The target is the rRNA maturation RNase YbeY from Candidatus Berkelbacteria: MGCVKNCKRKTFVIRLKNLSTIKLDEKILYRFSKQIIDKSYHVEIIFVNKKKIKILNQKYRNLNQETDILTFTDEKKDSLHQIIICPEIAEKNSHQYNNNFEKELELLIFHGLQHIIGKHHL

The starting binder is a 119-residue nanobody: QVQLVESGGGLVQAGGSLRLSCAASGYIDSIATMGWYRQAPGKERELVAGIFLLLGVTYYADSVKGRFTISRDNAKNTVYLQMNSLKPEDTAVYYCAARGLGGVSLSYWGQGTQVTVSS

Computed backbone of the complex, before any changes:
């Protein structure tokens, strides 16, 4: 049965931006992300190098150390939500979970998106 | 605390341009992103454009891509929205908003500035 009403619904918005030195298959990561989050969200996923995420972690969490992910979000679905990922650290950490690199990136994306979706559901 | 003050709204003919400004003051070190939202009468507020300040990464709604440009002046803690090729559909109250890492709803909002585009 086709959609008669609301066929002009707002387009789902996920944008990926790679500011890191690691080559990523953004189309695969985009497809994965679309399976998790619905059309009412606006999300940017930004990949950065180790130095950059350490600076962000220090400024916003007051932790002078690297991290694999930071999420900037709130309760409103229509806000611009942002997930910052360091693929270099994700690669380093993948061995702890017996995952390959691409699966580790997908786990981080899933975690960030679930945080956005379920900000205050739990 | 952070205060946001918008300026630059007004009445303009279709096809014209306006430049909105949003000046941030107070405890601005906690701010990670700034952005512009708009709300037309009888409609929900919508995201127009945003910027992640330290990374310089920008975001635009599809309805304004290629016509609007968000930018910042590092020296003045000010974010701008250059609006070109304005259409009557752009008529709305435009709000500046800012957010930090803290996970609260958009933490700070300006009072809004009216933009009216006539044909």
């Amino acid at each position: 049965m086709g959609c008669v009403k609301n066929c002009k619904r707002k387009t789902f918005v996920i944008r990926l931006k790679n500011l890191s030195t690691i080559k990523l298959d953004e189309k695969i990561l985009y497809r994965f992300s679309k399976q998790i989050i619905d059309k009412s969200y606006h999300v940017e996923i930004i990949f950065v190098n180790k130095k950059k995420i350490k600076i962000l972690n220090q400024k916003y969490r007051n932790l002078n150390q690297e991290t694999d992910i930071l999420t900037f979000t709130d309760e409103k679905k229509d806000s611009l939500h942002q997930i910052i990922i360091c693929p270099e650290i994700a690669e380093k950490n993948s061995h702890q979970y017996n995952n390959n690199f691409e699966k580790e990136l997908e786990l981080l994306i899933f975690h960030g998106l679930q945080h956005i979706i379920g900000k205050h559901h739990l | 605390q952070v205060q946001l003050v918008e300026s630059g709204g007004g009445l303009v003919q279709a096809g014209g341009s306006l430049r909105l400004s949003c000046a941030a003051s107070g405890y601005i070190d906690s701010i990670a992103t700034m952005g512009w939202y708009r709300q037309a009468p009888g409609k929900e507020r919508e995201l127009v454009a945003g910027i992640f300040l330290l990374l310089g990464v920008t975001y635009y709604a599809d309805s304004v891509k290629g016509r609007f440009t968000i930018s910042r002046d590092n020296a003045k803690n000010t974010v701008y929205l250059q609006m070109n090729s304005l259409k009557p559909e752009d008529t709305a109250v435009y709000y500046c908003a800012a957010r930090g890492l803290g996970g609260v709803s958009l933490s700070y909002w300006g009072q809004g500035t009216q933009v009216t585009v006539s044909s």

The site spans a helix of the target (K52, L56, K59, Y60, R61), several strands (including R15, K17, H42, E44, I46, F72, Q82, I84) and a loop (D74 to L80). Both chains are numbered sequentially, without an antibody scheme. All structures and binding outcomes here are computed, not measured. Each variant is built from and compared with the reference, the best design so far.

## Variant 1: G103R

G103R, in CDR3, is predicted to destabilize the complex. The glycine backbone hydrogen-bonds to target K119, whereas the variant cannot be placed reliably. A side chain may crowd this spot or restrict the loop's shape.

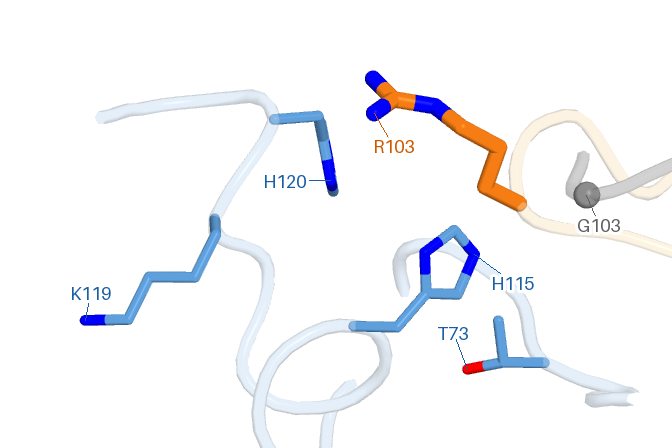
G103R near target T73, H115 and K119, with the old side chain gray, the new one orange and target residues blue. Throughout, dashed lines are the polar contacts of just the one model drawn; the text goes by what most predictions agree on, which may be fewer bonds.

## Variant 2: L55R

With L55R in CDR2, the modelled interface deteriorates sharply. The leucine lies against target I46, V48, K52 and L56. No dependable pose emerges for arginine, whose charge probably suits neither the nonpolar patch nor the lysine.

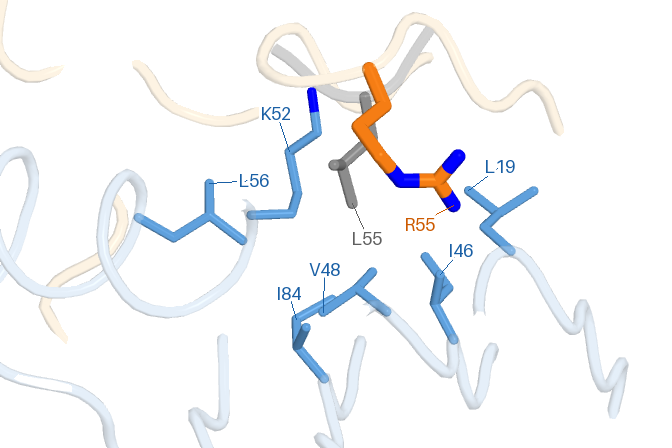
L55R overlaid on the reference pose, among target I46, V48, K52 and L56.

## Variant 3: L54N, L101A, G103P, V104G

Together, L54N, L101A, G103P and V104G are expected to hurt. In the reference, binder L54 and L101 both touch target Y60, G103 bonds to target K119, and binder V104 has no steady partner. The new arrangement is uncertain, and no single change can be blamed.

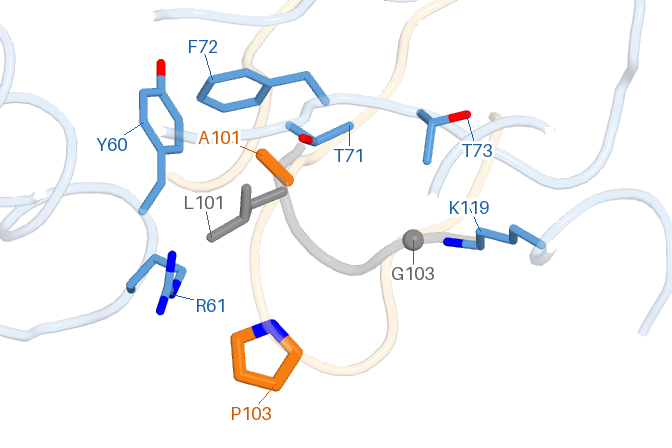
L101A and G103P beside target Y60, R61, F72 and K119.

## Variant 4: T58M

The modelled interface deteriorates with T58M. This CDR2 residue bonds to target K17 through its backbone, which methionine could also do. With the variant's pose unresolved, the contacts do not explain the loss.

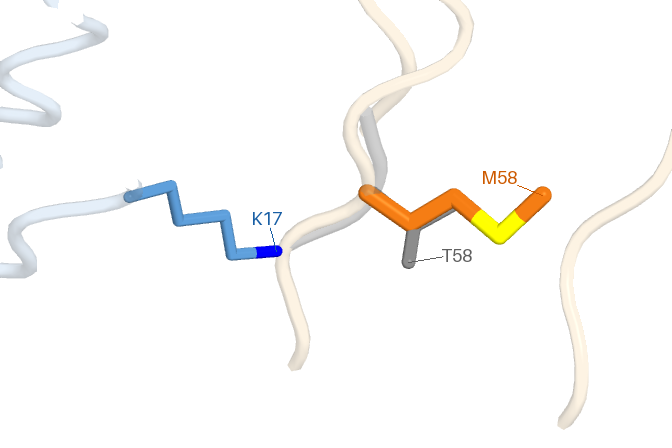
T58M overlaid on the reference pose, beside target K17.

## Variant 5: S30L, R99F, L101I

Combining S30L, R99F and L101I is predicted to destabilize the complex severely. Binder S30 only grazes target Y60, which binder L101 packs against. R99, in CDR3, forms a salt bridge with target D74 and a hydrogen bond to the target's L80 backbone. Phenylalanine's side chain can make neither, a plausible cause, though the change is not isolated and the new geometry is uncertain.

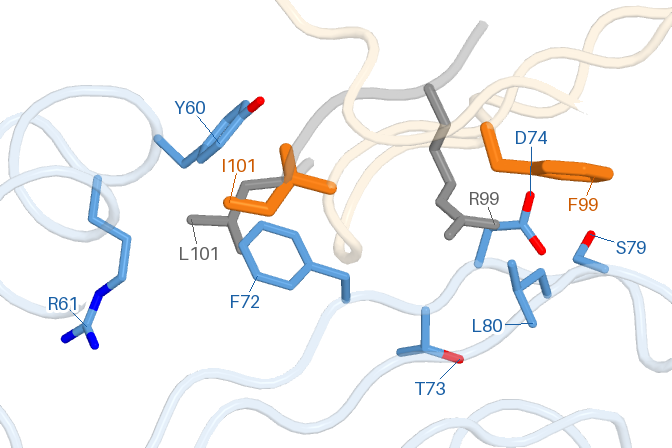
L101I and R99F near target Y60, F72, D74 and L80.

## Variant 6: D29Q, L55Q, V104Y

D29Q, L55Q and V104Y are expected to hurt greatly, and yield no reliable pose. Of the original residues, only L55 is well packed, against the target patch around I46. Putting a polar amide there may be costly, although the other changes could contribute.

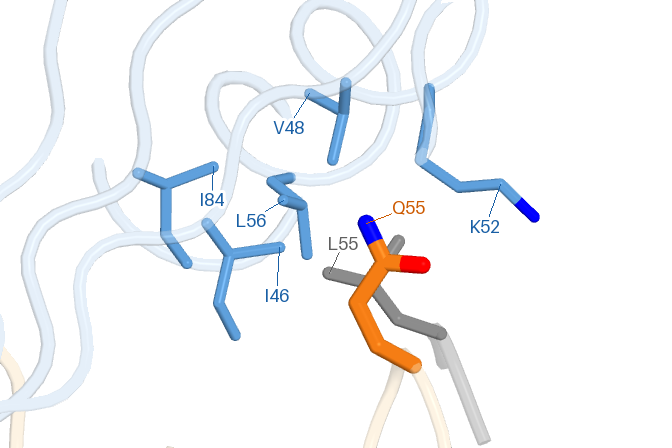
L55Q among target I46, V48, K52 and L56.

## Variant 7: D29Y, G50M, V57F, S105N

Under D29Y, G50M, V57F and S105N, the modelled interface deteriorates markedly. In the reference, V57 rests on target K17 and I46, G50 skims target L80, and the other two touch only lightly. The new contacts are unknown, but two bulkier CDR2 residues may not fit.

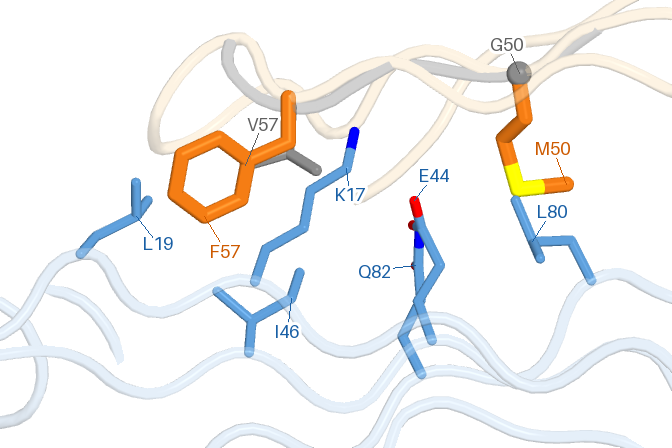
V57F and G50M overlaid on the reference pose, near target K17, I46 and L80.

## Variant 8: F52P, L55F, G103K

F52P, L55F and G103K are predicted to destabilize the complex strongly. Binder F52 normally sits among target L56, F72, Q82 and I84. Proline would remove that aromatic packing and could distort CDR2, but the pose is undetermined and both other positions have already appeared sensitive.

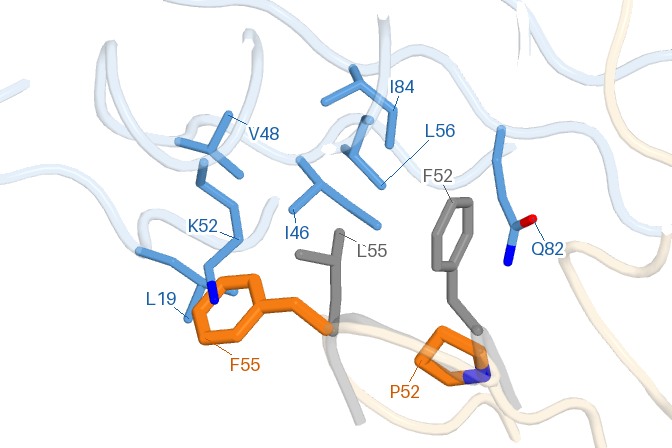
L55F and F52P overlaid on the reference pose, near target I46, L56, Q82 and I84.

## Variant 9: Y59D, L101F, L106Y

With Y59D, L101F and L106Y, the modelled interface improves greatly, and this variant replaces the starting design as the reference. In CDR2, Y59 lies across the target strands and hydrogen-bonds to H42 there. Aspartate instead forms salt bridges with target R15 and K17, though it approaches the like-charged E44. F101 keeps leucine's contacts with target Y60, R61 and F72 and adds L70 and T71, while binder Y106 has no steady partner. Elsewhere, binder D62 reaches target T11, and binder R99 bonds to target Q82. The gain belongs to the combination.

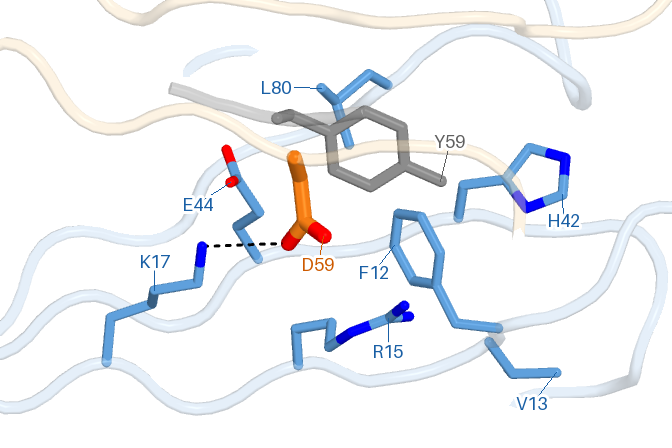
Y59D among target R15, K17, H42 and E44.

## Variant 10: G50I

G50I is expected to hurt badly. Glycine just brushes target L80, and the variant finds no convincing placement. There is probably no room for a branched side chain at this CDR2 position.

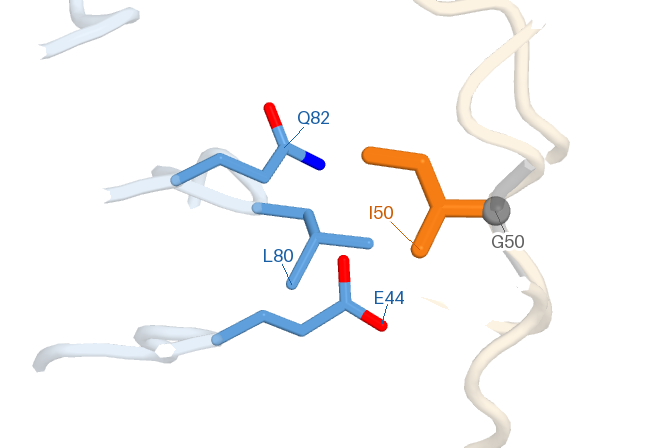
G50I overlaid on the reference pose, near target E44, L80 and Q82.

## Variant 11: F101G

F101G is predicted to stabilize the complex and is carried forward. The ring's packing gives way to a backbone hydrogen bond with target R61. Binder T33 gains a bond to target Q82, while binder D62 leaves target T11. Glycine may let CDR3 settle in a way that outweighs the lost packing.

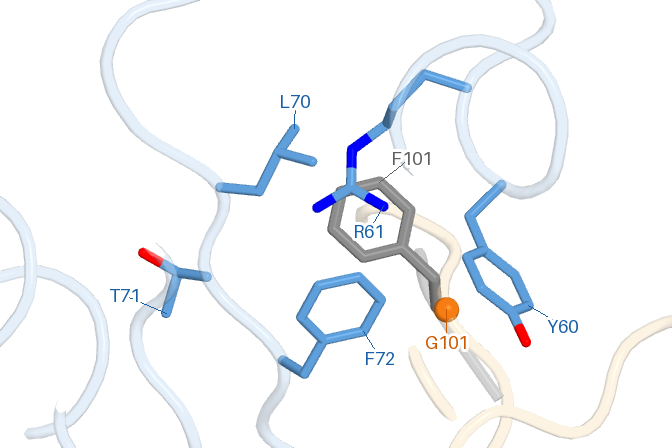
F101G beside target Y60, R61, L70 and F72.

## Variant 12: L54E, D59Y, G101F, G102P

L54E, D59Y, G101F and G102P leave predicted stability about level, so the reference stays. E54 retains leucine's helix contacts and adds a salt bridge to target K59. Binder Y59 and F101 trade polar interactions for broader packing, and P102 meets target T73. Binder D29 loses its backbone bond to target K59. Gains and losses may cancel.

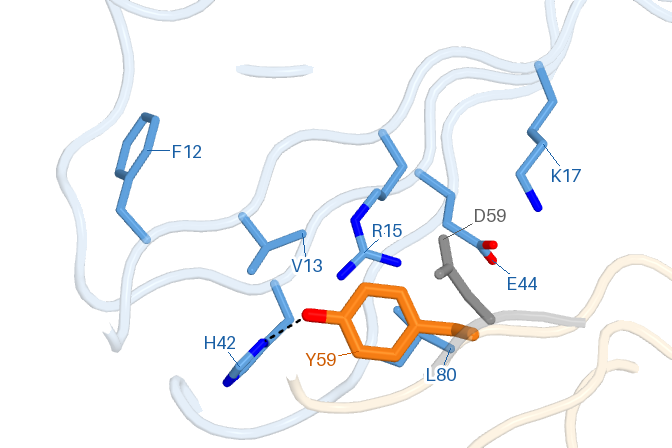
D59Y, one of four changes, among target R15, K17, H42 and E44.

## Variant 13: D59Y

Alone, D59Y is expected to make little difference and is not adopted. Salt bridges to target R15 and K17 are exchanged for a bond to H42 and packing against L80, and the repulsion from target E44 disappears. Binder Y37 and L47 each lose some packing. The two residues seem to be comparable solutions to this mixed surface.

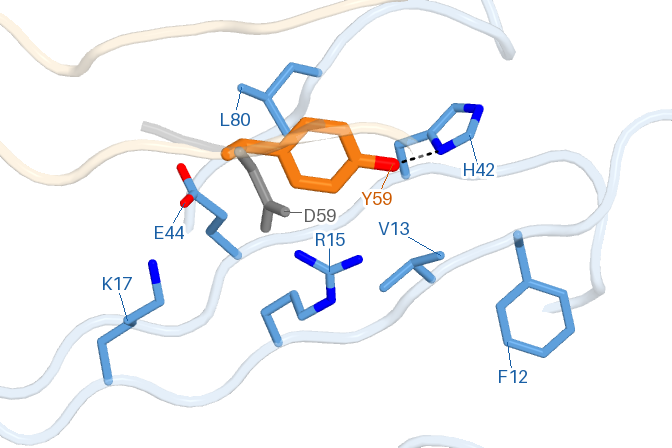
D59Y alone, beside target R15, K17, H42 and L80.

## Variant 14: I28T, L54S, D59Y

The modelled interface holds steady with I28T, L54S and D59Y, leaving the reference in place. Binder position 28 has no lasting contact either way, and Y59 bonds to target H42 again. S54 replaces helix packing with a hydrogen bond to target Y60. In CDR3, G103 gains backbone bonds to target T71 and T73, while G101 loses its bond to target R61. Leucine at binder position 54 appears dispensable.

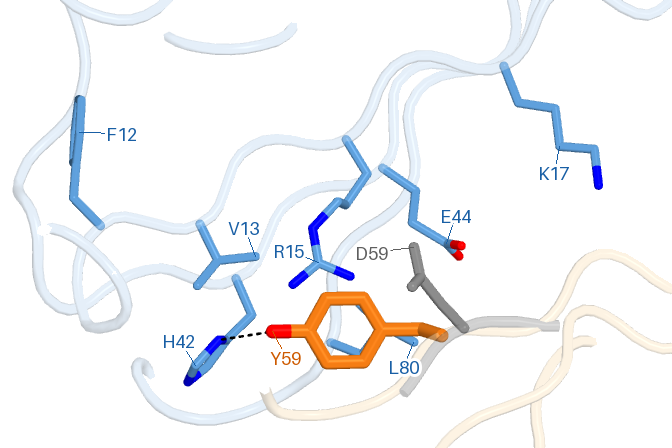
D59Y, one of three changes, near target V13, R15, H42 and L80.

## Variant 15: I31L, L54A, D59Y, S107R

I31L, L54A, D59Y and S107R are together expected to help, and all enter the reference. L31 preserves the CDR1 backbone bond to target Y60, A54 gives up most helix contact, and Y59 regains target H42. Where serine only skirts the target loop, R107 forms salt bridges with its D74 and D78 and lies against S79. Binder R99 loses its bridge to target D74 but bonds to S79, and binder V104 now meets target D74 and E75. Charge pairing with this acidic loop is a plausible source of the gain, although S107R is not tested alone.

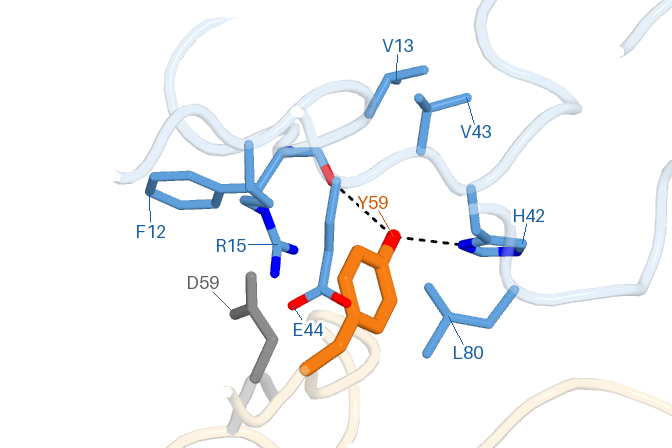
D59Y among target R15, H42, V43 and E44.

## Variant 16: F52I, G102R, R107D

The modelled interface deteriorates steeply with F52I, G102R and R107D, and no trustworthy pose remains. Isoleucine removes the ring packed against target L56 and F72, arginine replaces a glycine near target R61, and aspartate would face target D74 and D78. Lost packing and charge repulsion could both contribute.

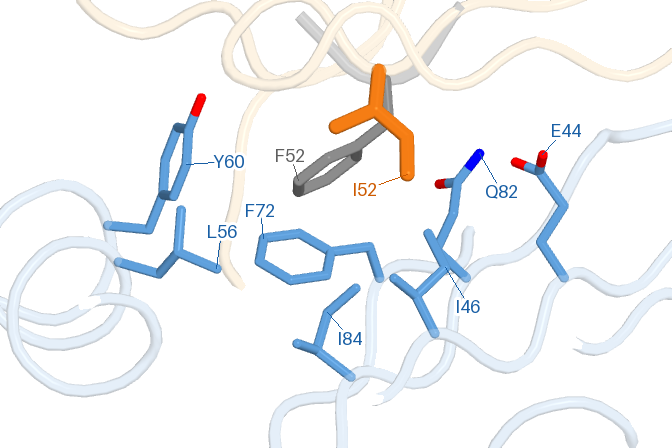
F52I overlaid on the reference pose, among target L56, F72, Q82 and I84.

## Variant 17: Y59W

Y59W is predicted to be roughly neutral and is not kept. Tryptophan covers the same target residues, R15, H42, E44 and L80, without the hydrogen bond to H42, which therefore seems optional. Framework Y37 shifts from target S79 and L80 to D78.

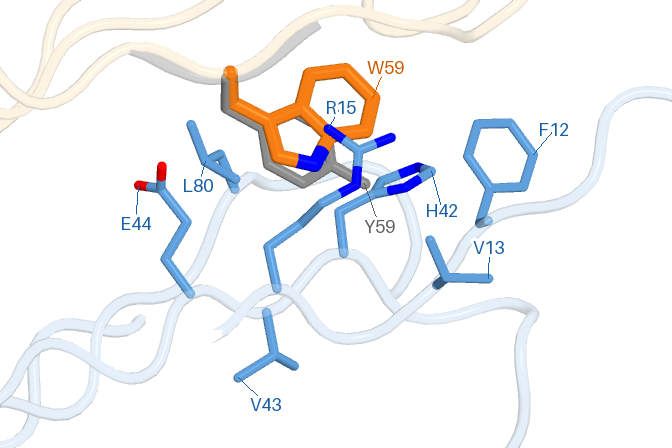
Y59W beside target R15, H42, E44 and L80.

## Variant 18: F52W

F52W is predicted to destabilize the complex substantially. Tryptophan still touches target F72, Q82 and I84 but loses L56. Framework Y37 also parts from target S79 and L80, and framework R45 loses its salt bridge to target D78. The larger ring may displace the binder enough to loosen its hold on the loop.

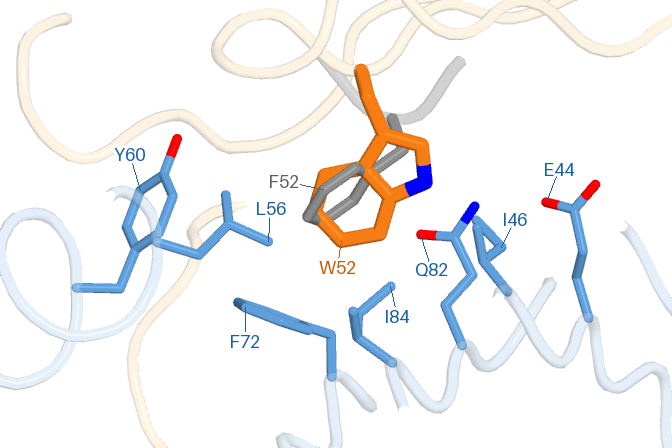
F52W among target L56, F72, Q82 and I84.

## The final design and what the target favors

Variant 15 is the best overall, with a modelled interface far better than at the start. It carries I31L, L54A, L101G, L106Y and S107R: QVQLVESGGGLVQAGGSLRLSCAASGYIDSLATMGWYRQAPGKERELVAGIFLALGVTYYADSVKGRFTISRDNAKNTVYLQMNSLKPEDTAVYYCAARGGGGVSYRYWGQGTQVTVSS

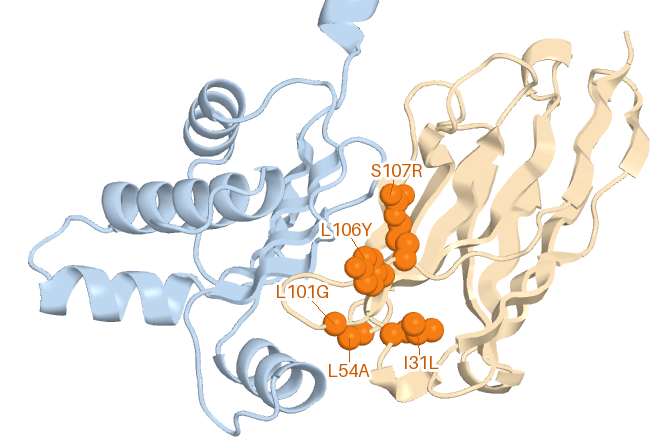
The final complex, with the target pale blue, the binder pale orange and side chains that differ from the start as orange spheres.

The predictions favor a closely fitted, nonpolar CDR2: phenylalanine at 52 against target L56, F72 and I84, leucine at 55 against target I46, and glycine at 50, with T58 retained. In CDR3 they favor glycine over phenylalanine at 101 and over arginine at 103. Arginines at 99 and 107 appear to suit the target's acidic loop, though that evidence comes from combined changes. Binder position 59 accepts tyrosine, aspartate or tryptophan, and 54 tolerates small or polar residues in the combinations tried. The contribution of Y106 remains unexplained.

The predictions argue against bulk at binder position 50, tryptophan at 52 and arginine at 55. Less directly, they disfavor removing the ring at 52, placing other polar residues at 55, and giving up the positive charges facing target D74 and D78.